The target is the acetolactate synthase 3 regulatory subunit from Planctomycetota.

Target sequence: MKIQQLSVFLENKPGQMAAVFDILGKSSVNIITMSTADTEQFGILRIITPEWEKAKTVLEKGQFVVNLTPVIAIQVPHKPGGLSSILALFQNQGINIEYMYAFPCAHTTEAVLIARFEDPCNVADVINATSDFKILSEADVFKEKKSCEIQS

Starting minibinder sequence: GREENAEKLRKQVREFAKENGIEVSDKIVEAVVEVLLLLDPRFPEVIEDPSEIIKKLMGIIIDYFRRNQ

The two are predicted to dock like this:
Amino acid sequence: MKIQQLSVFLENKPGQMAAVFDILGKSSVNIITMSTADTEQFGILRIITPEWEKAKTVLEKGQFVVNLTPVIAIQVPHKPGGLSSILALFQNQGINIEYMYAFPCAHTTEAVLIARFEDPCNVADVINATSDFKILSEADVFKEKKSCEIQS
Amino acid sequence: GREENAEKLRKQVREFAKENGIEVSDKIVEAVVEVLLLLDPRFPEVIEDPSEIIKKLMGIIIDYFRRNQ
């Protein structure tokens, strides 16, 4: 069960990131979370959005290089030790994470971990065997934001 | 792992350049490979033919180094 992440190539050139968000904003693309990865001269902006297909289209029209990267979303306890617990589980199971980033869920004590795995084959089985962690579908990630907005 | 994927990508980038008559330095090749692995660390495993992405990135990266000499 995987979620599409936008991976947007950036030059180390003033205004590149601002241009990306200007294009997305003018197209009414809602951003759930983002992360960056950099070299000395270039960068990759990682974006999670329910409108990922539209976002890819409008960014490509703006002449950005965009890739869709499948990632896994995992619900974790948003408390001290929550991340260390899931990382210890992965270490004990020999699961290597290529990268990760996280965001809190409003109105809950939970957080969402976005992760890319070297070998994703076992990840679902390992997580589903736990009581503390849950793999999230696209619907879970995108619906949870709407639910949080309604409840407030 | 990552170094094996990087070596595969170096070969693909150099082959693309050779097939298209493009002379590339080791610096340009490494920059293209580094960016491809940042876009997706699983290159080339997840994209069987990355030639269109390599073409776009190579053009932009070569132009970047030309502009920033």

All structures and binding effects described here are computed predictions that await experimental testing.

## Step 1: Positions 35 and 42

V35D+R42Y is predicted to weaken engagement of the target. Binder V35, on helix 2, rests against target F9 and F42, while loop residue R42 lies near the like-charged target R116. The variant has no reliable pose. Burying aspartate against aromatic rings is a plausible cause, although the tyrosine may contribute.

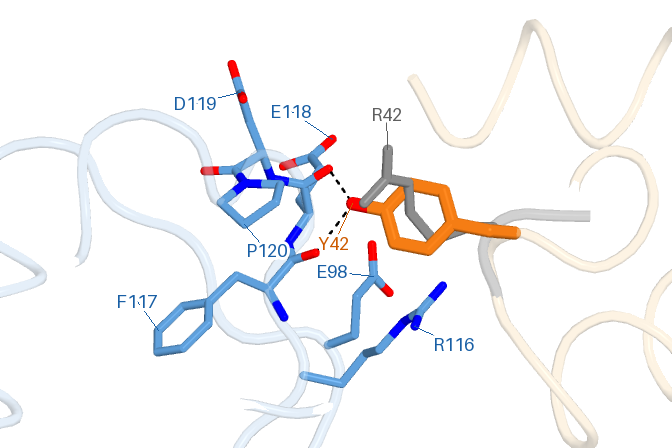
R42Y near target R116 and E118, with the old side chain gray, the new one orange and target residues blue. Dashes in these pictures mark polar contacts in a single prediction; the description keeps to bonds found in a majority of the models.

## Step 2: Positions 38 and 40

The affinity of L38F+D40E is estimated to be lower than that of the working design, still the starting sequence. Binder L38 touches target T39 and I44, and D40 forms a salt bridge with target R116. Both replacements add size, which may spoil a close fit, but the variant's placement is too uncertain to tell.

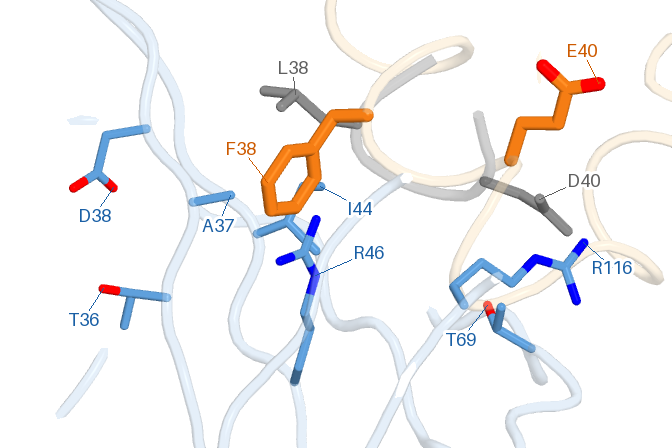
L38F+D40E laid onto the earlier pose, near target I44, T69 and R116.

## Step 3: Positions 34 and 57

E34R+L57M probably makes no real difference to predicted affinity and is set aside. Arginine meets target T39 as glutamate did, suggesting that charge matters little there. On helix 3, methionine preserves leucine's hydrophobic contact with target F9 and V65.

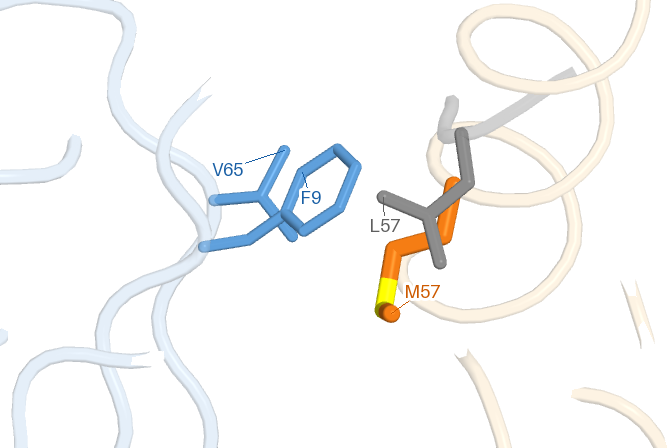
L57M beside target F9 and V65.

## Step 4: Positions 34 and 39

E34D+L39R is modelled as a weaker binder, with no dependable pose. Binder L39 lies against target S7 and I44, and its backbone hydrogen-bonds to target T69. Arginine may be costly to bury here, though the shorter aspartate could also lose contact with target T39.

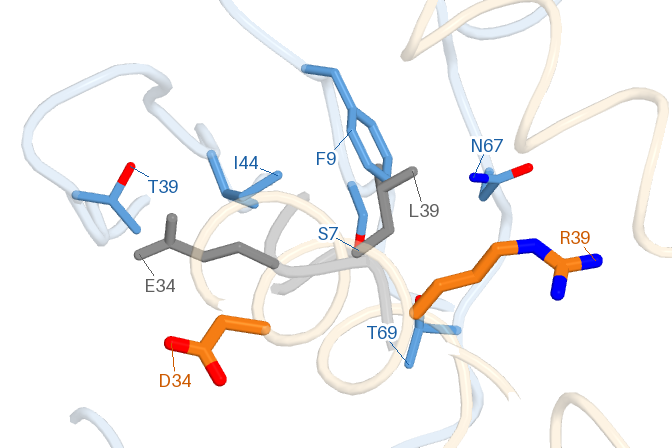
E34D+L39R with target T39, S7, F9 and I44.

## Step 5: Positions 47 and 65

For I47M+F65M, the prediction is a tie with the working design, which is retained. Binder I47 only grazes target N67, and methionine makes no lasting contact. Position 65 brushes target Q41 before and after. Both sites appear peripheral.

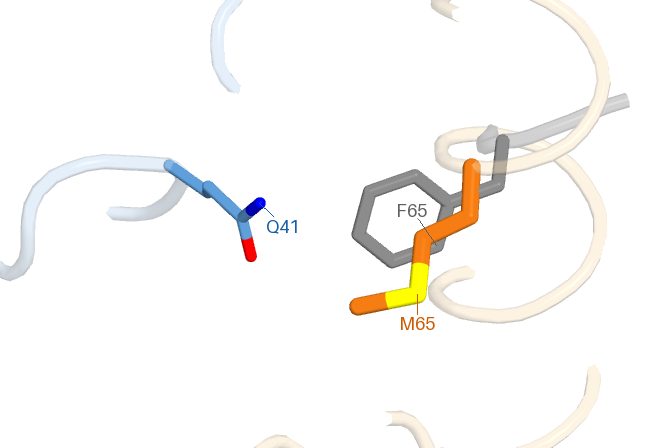
F65M beside target Q41.

## Step 6: Positions 31 and 42

Carrying A31R+R42K, the binder is essentially unchanged in predicted binding, and neither replacement is kept. Position 31 loses its faint contact with target F42. Lysine 42 leans on target E118 and hydrogen-bonds to its backbone, but retains a positive charge in the neighborhood of target R116.

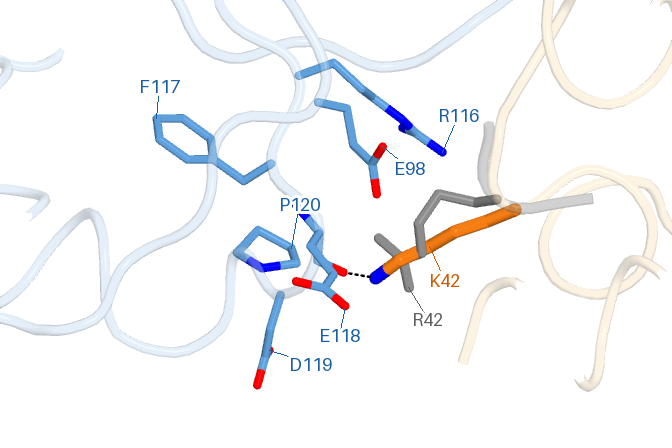
R42K near target R116 and E118.

## Step 7: Positions 31 and 40

Predicted engagement wanes with A31E+D40H, and no trustworthy pose emerges. Histidine removes the negative charge that pairs with target R116, while glutamate introduces one near target F42. Either could be responsible.

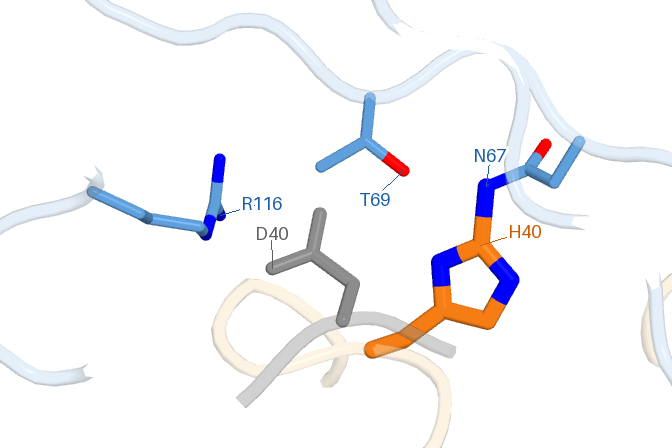
D40H near target N67, T69 and R116.

## Step 8: Positions 39 and 53

The estimated affinity of L39Q+I53V falls below that of the working design. Binder I53 has only marginal contact with target N67, so the likelier cause is a polar amide replacing the leucine against target I44. Without a reliable pose, this remains an inference.

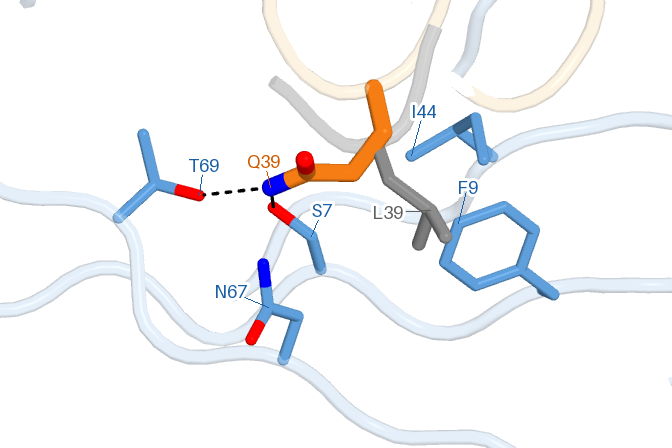
L39Q among target S7, F9 and I44.

## Step 9: Positions 39 and 47

L39F+I47L probably leaves predicted affinity where it was and is not adopted. Phenylalanine keeps leucine's contacts and extends to target F9, V65 and N67, while position 47 still skims N67. The site appears to accept a larger hydrophobic group, but more contact need not mean more affinity.

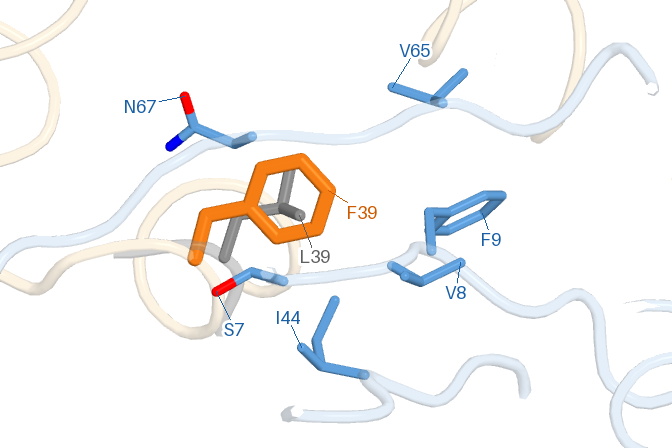
L39F among target F9, I44, V65 and N67.

## Step 10: Positions 39 and 42

L39M+R42L is modelled as a far stronger binder and becomes the working design. Methionine retains the old contacts, reaches target F9, V65 and N67, and adds a backbone hydrogen bond to target S7. Leucine 42 lies against target R116 and E118 without arginine's like charge. Better packing and relief of repulsion are both plausible, and this step cannot separate them.

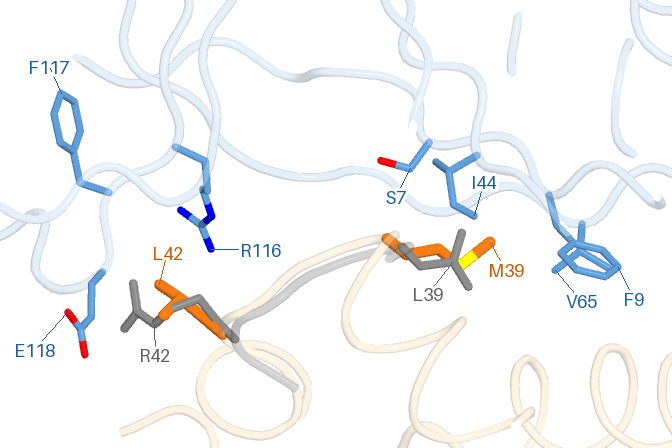
L39M+R42L with target S7, F9, I44, R116 and E118.

## Step 11: Positions 39 and 57

For M39R+L57N, the computed result is far worse, with no credible pose. Binder M39 and L57 both cover target F9 and V65. Charged and polar replacements probably leave this hydrophobic patch without a suitable partner.

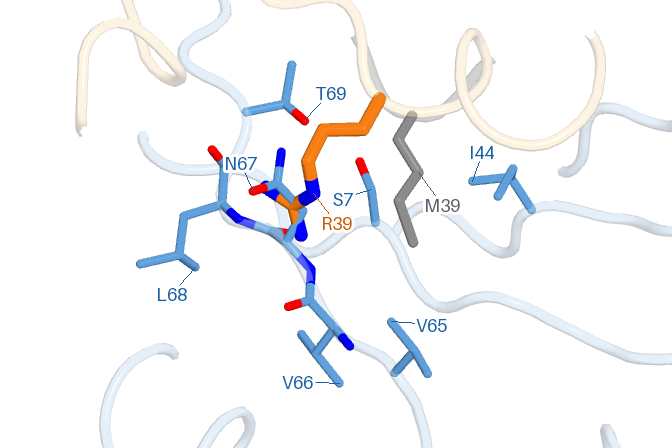
M39R laid onto the earlier pose, near target S7, I44 and V65.

## Step 12: Positions 5 and 55

Carrying N5R+K55G, the binder improves in predicted binding, and both replacements join the working design. Binder N5, on helix 1, has no stable target contact, whereas arginine forms a salt bridge with target E98. Position 55 stays clear of the target. The charge pair is the most visible explanation, though an indirect effect of glycine is possible.

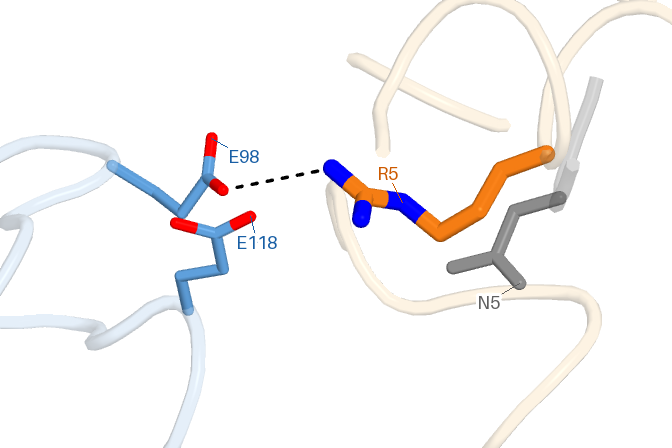
N5R with target E98 and E118.

## Step 13: Positions 39 and 67

M39Y+R67K is predicted to reduce engagement. Tyrosine keeps most of methionine's packing and hydrogen-bonds to the backbone of target F9 and V65, but the backbone bond to target S7 disappears. Lysine 67 loses arginine's salt bridge with target E11. These losses may outweigh the new bonds.

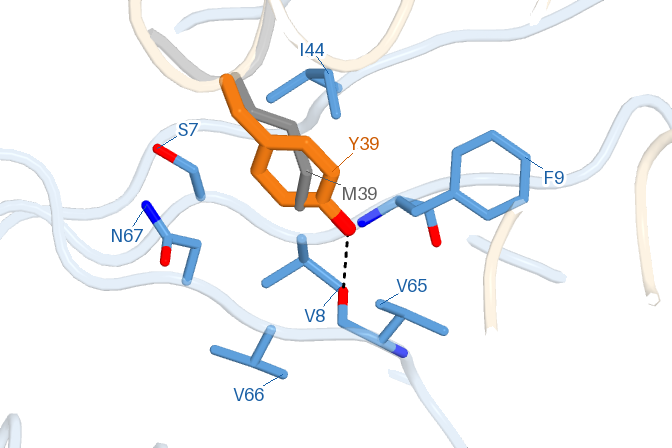
M39Y among target S7, F9, I44 and V65.

## Step 14: Positions 5 and 61

The affinity of R5A+I61R is estimated to be far below that of the working design. Alanine gives up the salt bridge to target E98. Binder I61 sits against target F9 and F42; arginine keeps F9 but leaves F42, pairing with target E11 and bonding to the backbone of target Q63. These polar contacts apparently cannot repay the lost packing and charge pair.

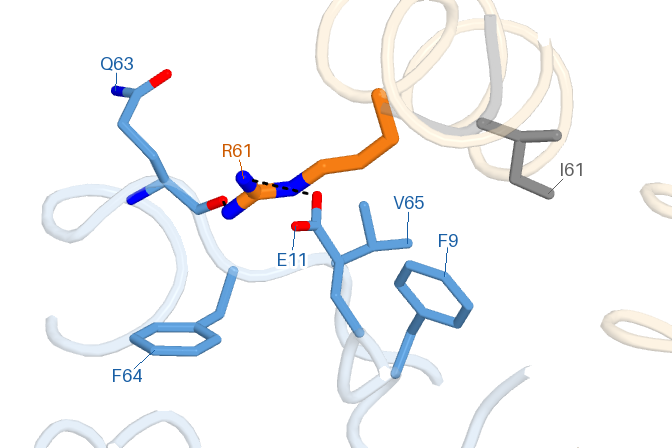
I61R near target F9, E11 and Q63, with the old binder laid onto the new pose.

## Step 15: Positions 39 and 64

M39L+Y64N probably brings no real change in predicted affinity, so the working design stands. Leucine loses contact with target F9, V65 and V66 but keeps both backbone hydrogen bonds. Asparagine 64 stays against target F42 and trades tyrosine's contact with target Q41 for hydrogen bonds to target E11 and N12. Unless these effects cancel, methionine is dispensable, hinting that R42L matters in step 10.

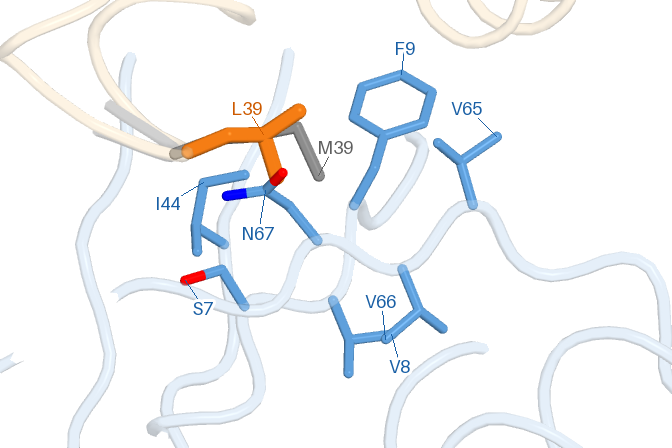
M39L among target S7, I44 and N67.

## Step 16: Positions 31 and 53

A31V+I53Q is modelled as a far weaker binder. Valine makes fuller contact with target F42 than alanine does, but binder I53, by now settled against target V65 and N67, gives way to a glutamine that hardly reaches them. Lost hydrophobic packing may explain the drop, although valine could also disturb the fit.

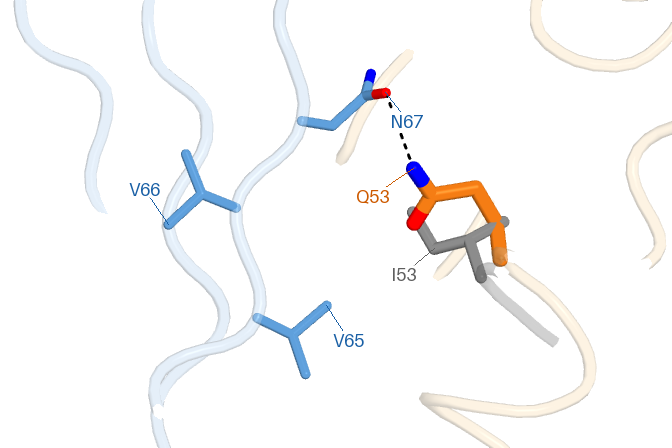
I53Q near target V65, V66 and N67.

## Step 17: Positions 44 and 52

For P44A+E52P, the prediction is an improvement, and both replacements are kept. Neither position has a lasting target contact before or after, and some contacts elsewhere are lost, so the interface does not explain the gain. Relocating a proline may alter the backbone preferences of the loop and helix 3.

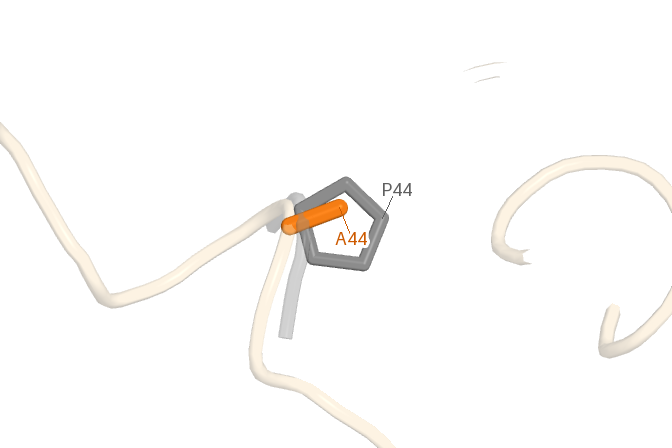
P44A, with no target residue close enough to be drawn.

## What the target asks of a binder

The best design combines N5R+L39M+R42L+P44A+E52P+K55G and is predicted to bind far better than the start, with a confidently modelled interface.

Final sequence: GREERAEKLRKQVREFAKENGIEVSDKIVEAVVEVLLLMDPLFAEVIEDPSPIIGKLMGIIIDYFRRNQ

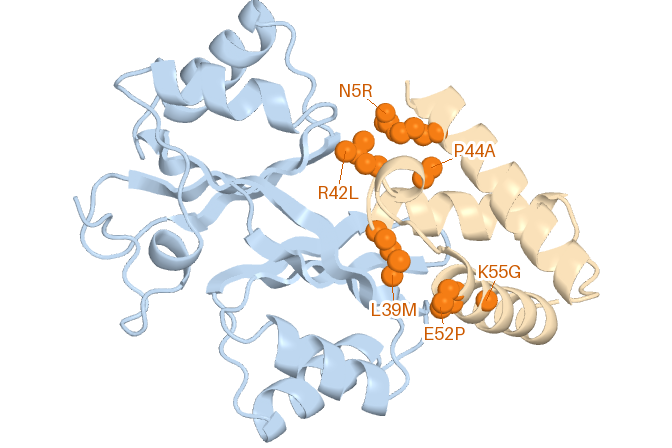
The final complex, with the target pale blue, the binder pale orange and side chains that differ from the start as orange spheres.

The predictions favor hydrophobic coverage of target F9, F42, I44 and V65, supplied by binder V35, L38, M39, L57, I60 and I61, with I53 alongside. Position 39 accepts leucine, methionine or phenylalanine, and its backbone bonds to target S7 and T69 in the final design.

Around this core, the predictions favor complementary charges: binder R5 with target E98 and E118, D40 with target R116, and R67 with target E11. Position 42 fares best as a neutral leucine beside target R116.

Charged or polar replacements at binder positions 35, 39, 53, 57 and 61 are best avoided, as is altering D40, since each appears only in variants predicted to bind less well. Because every replacement is tested with a partner, these preferences for individual positions remain inferences.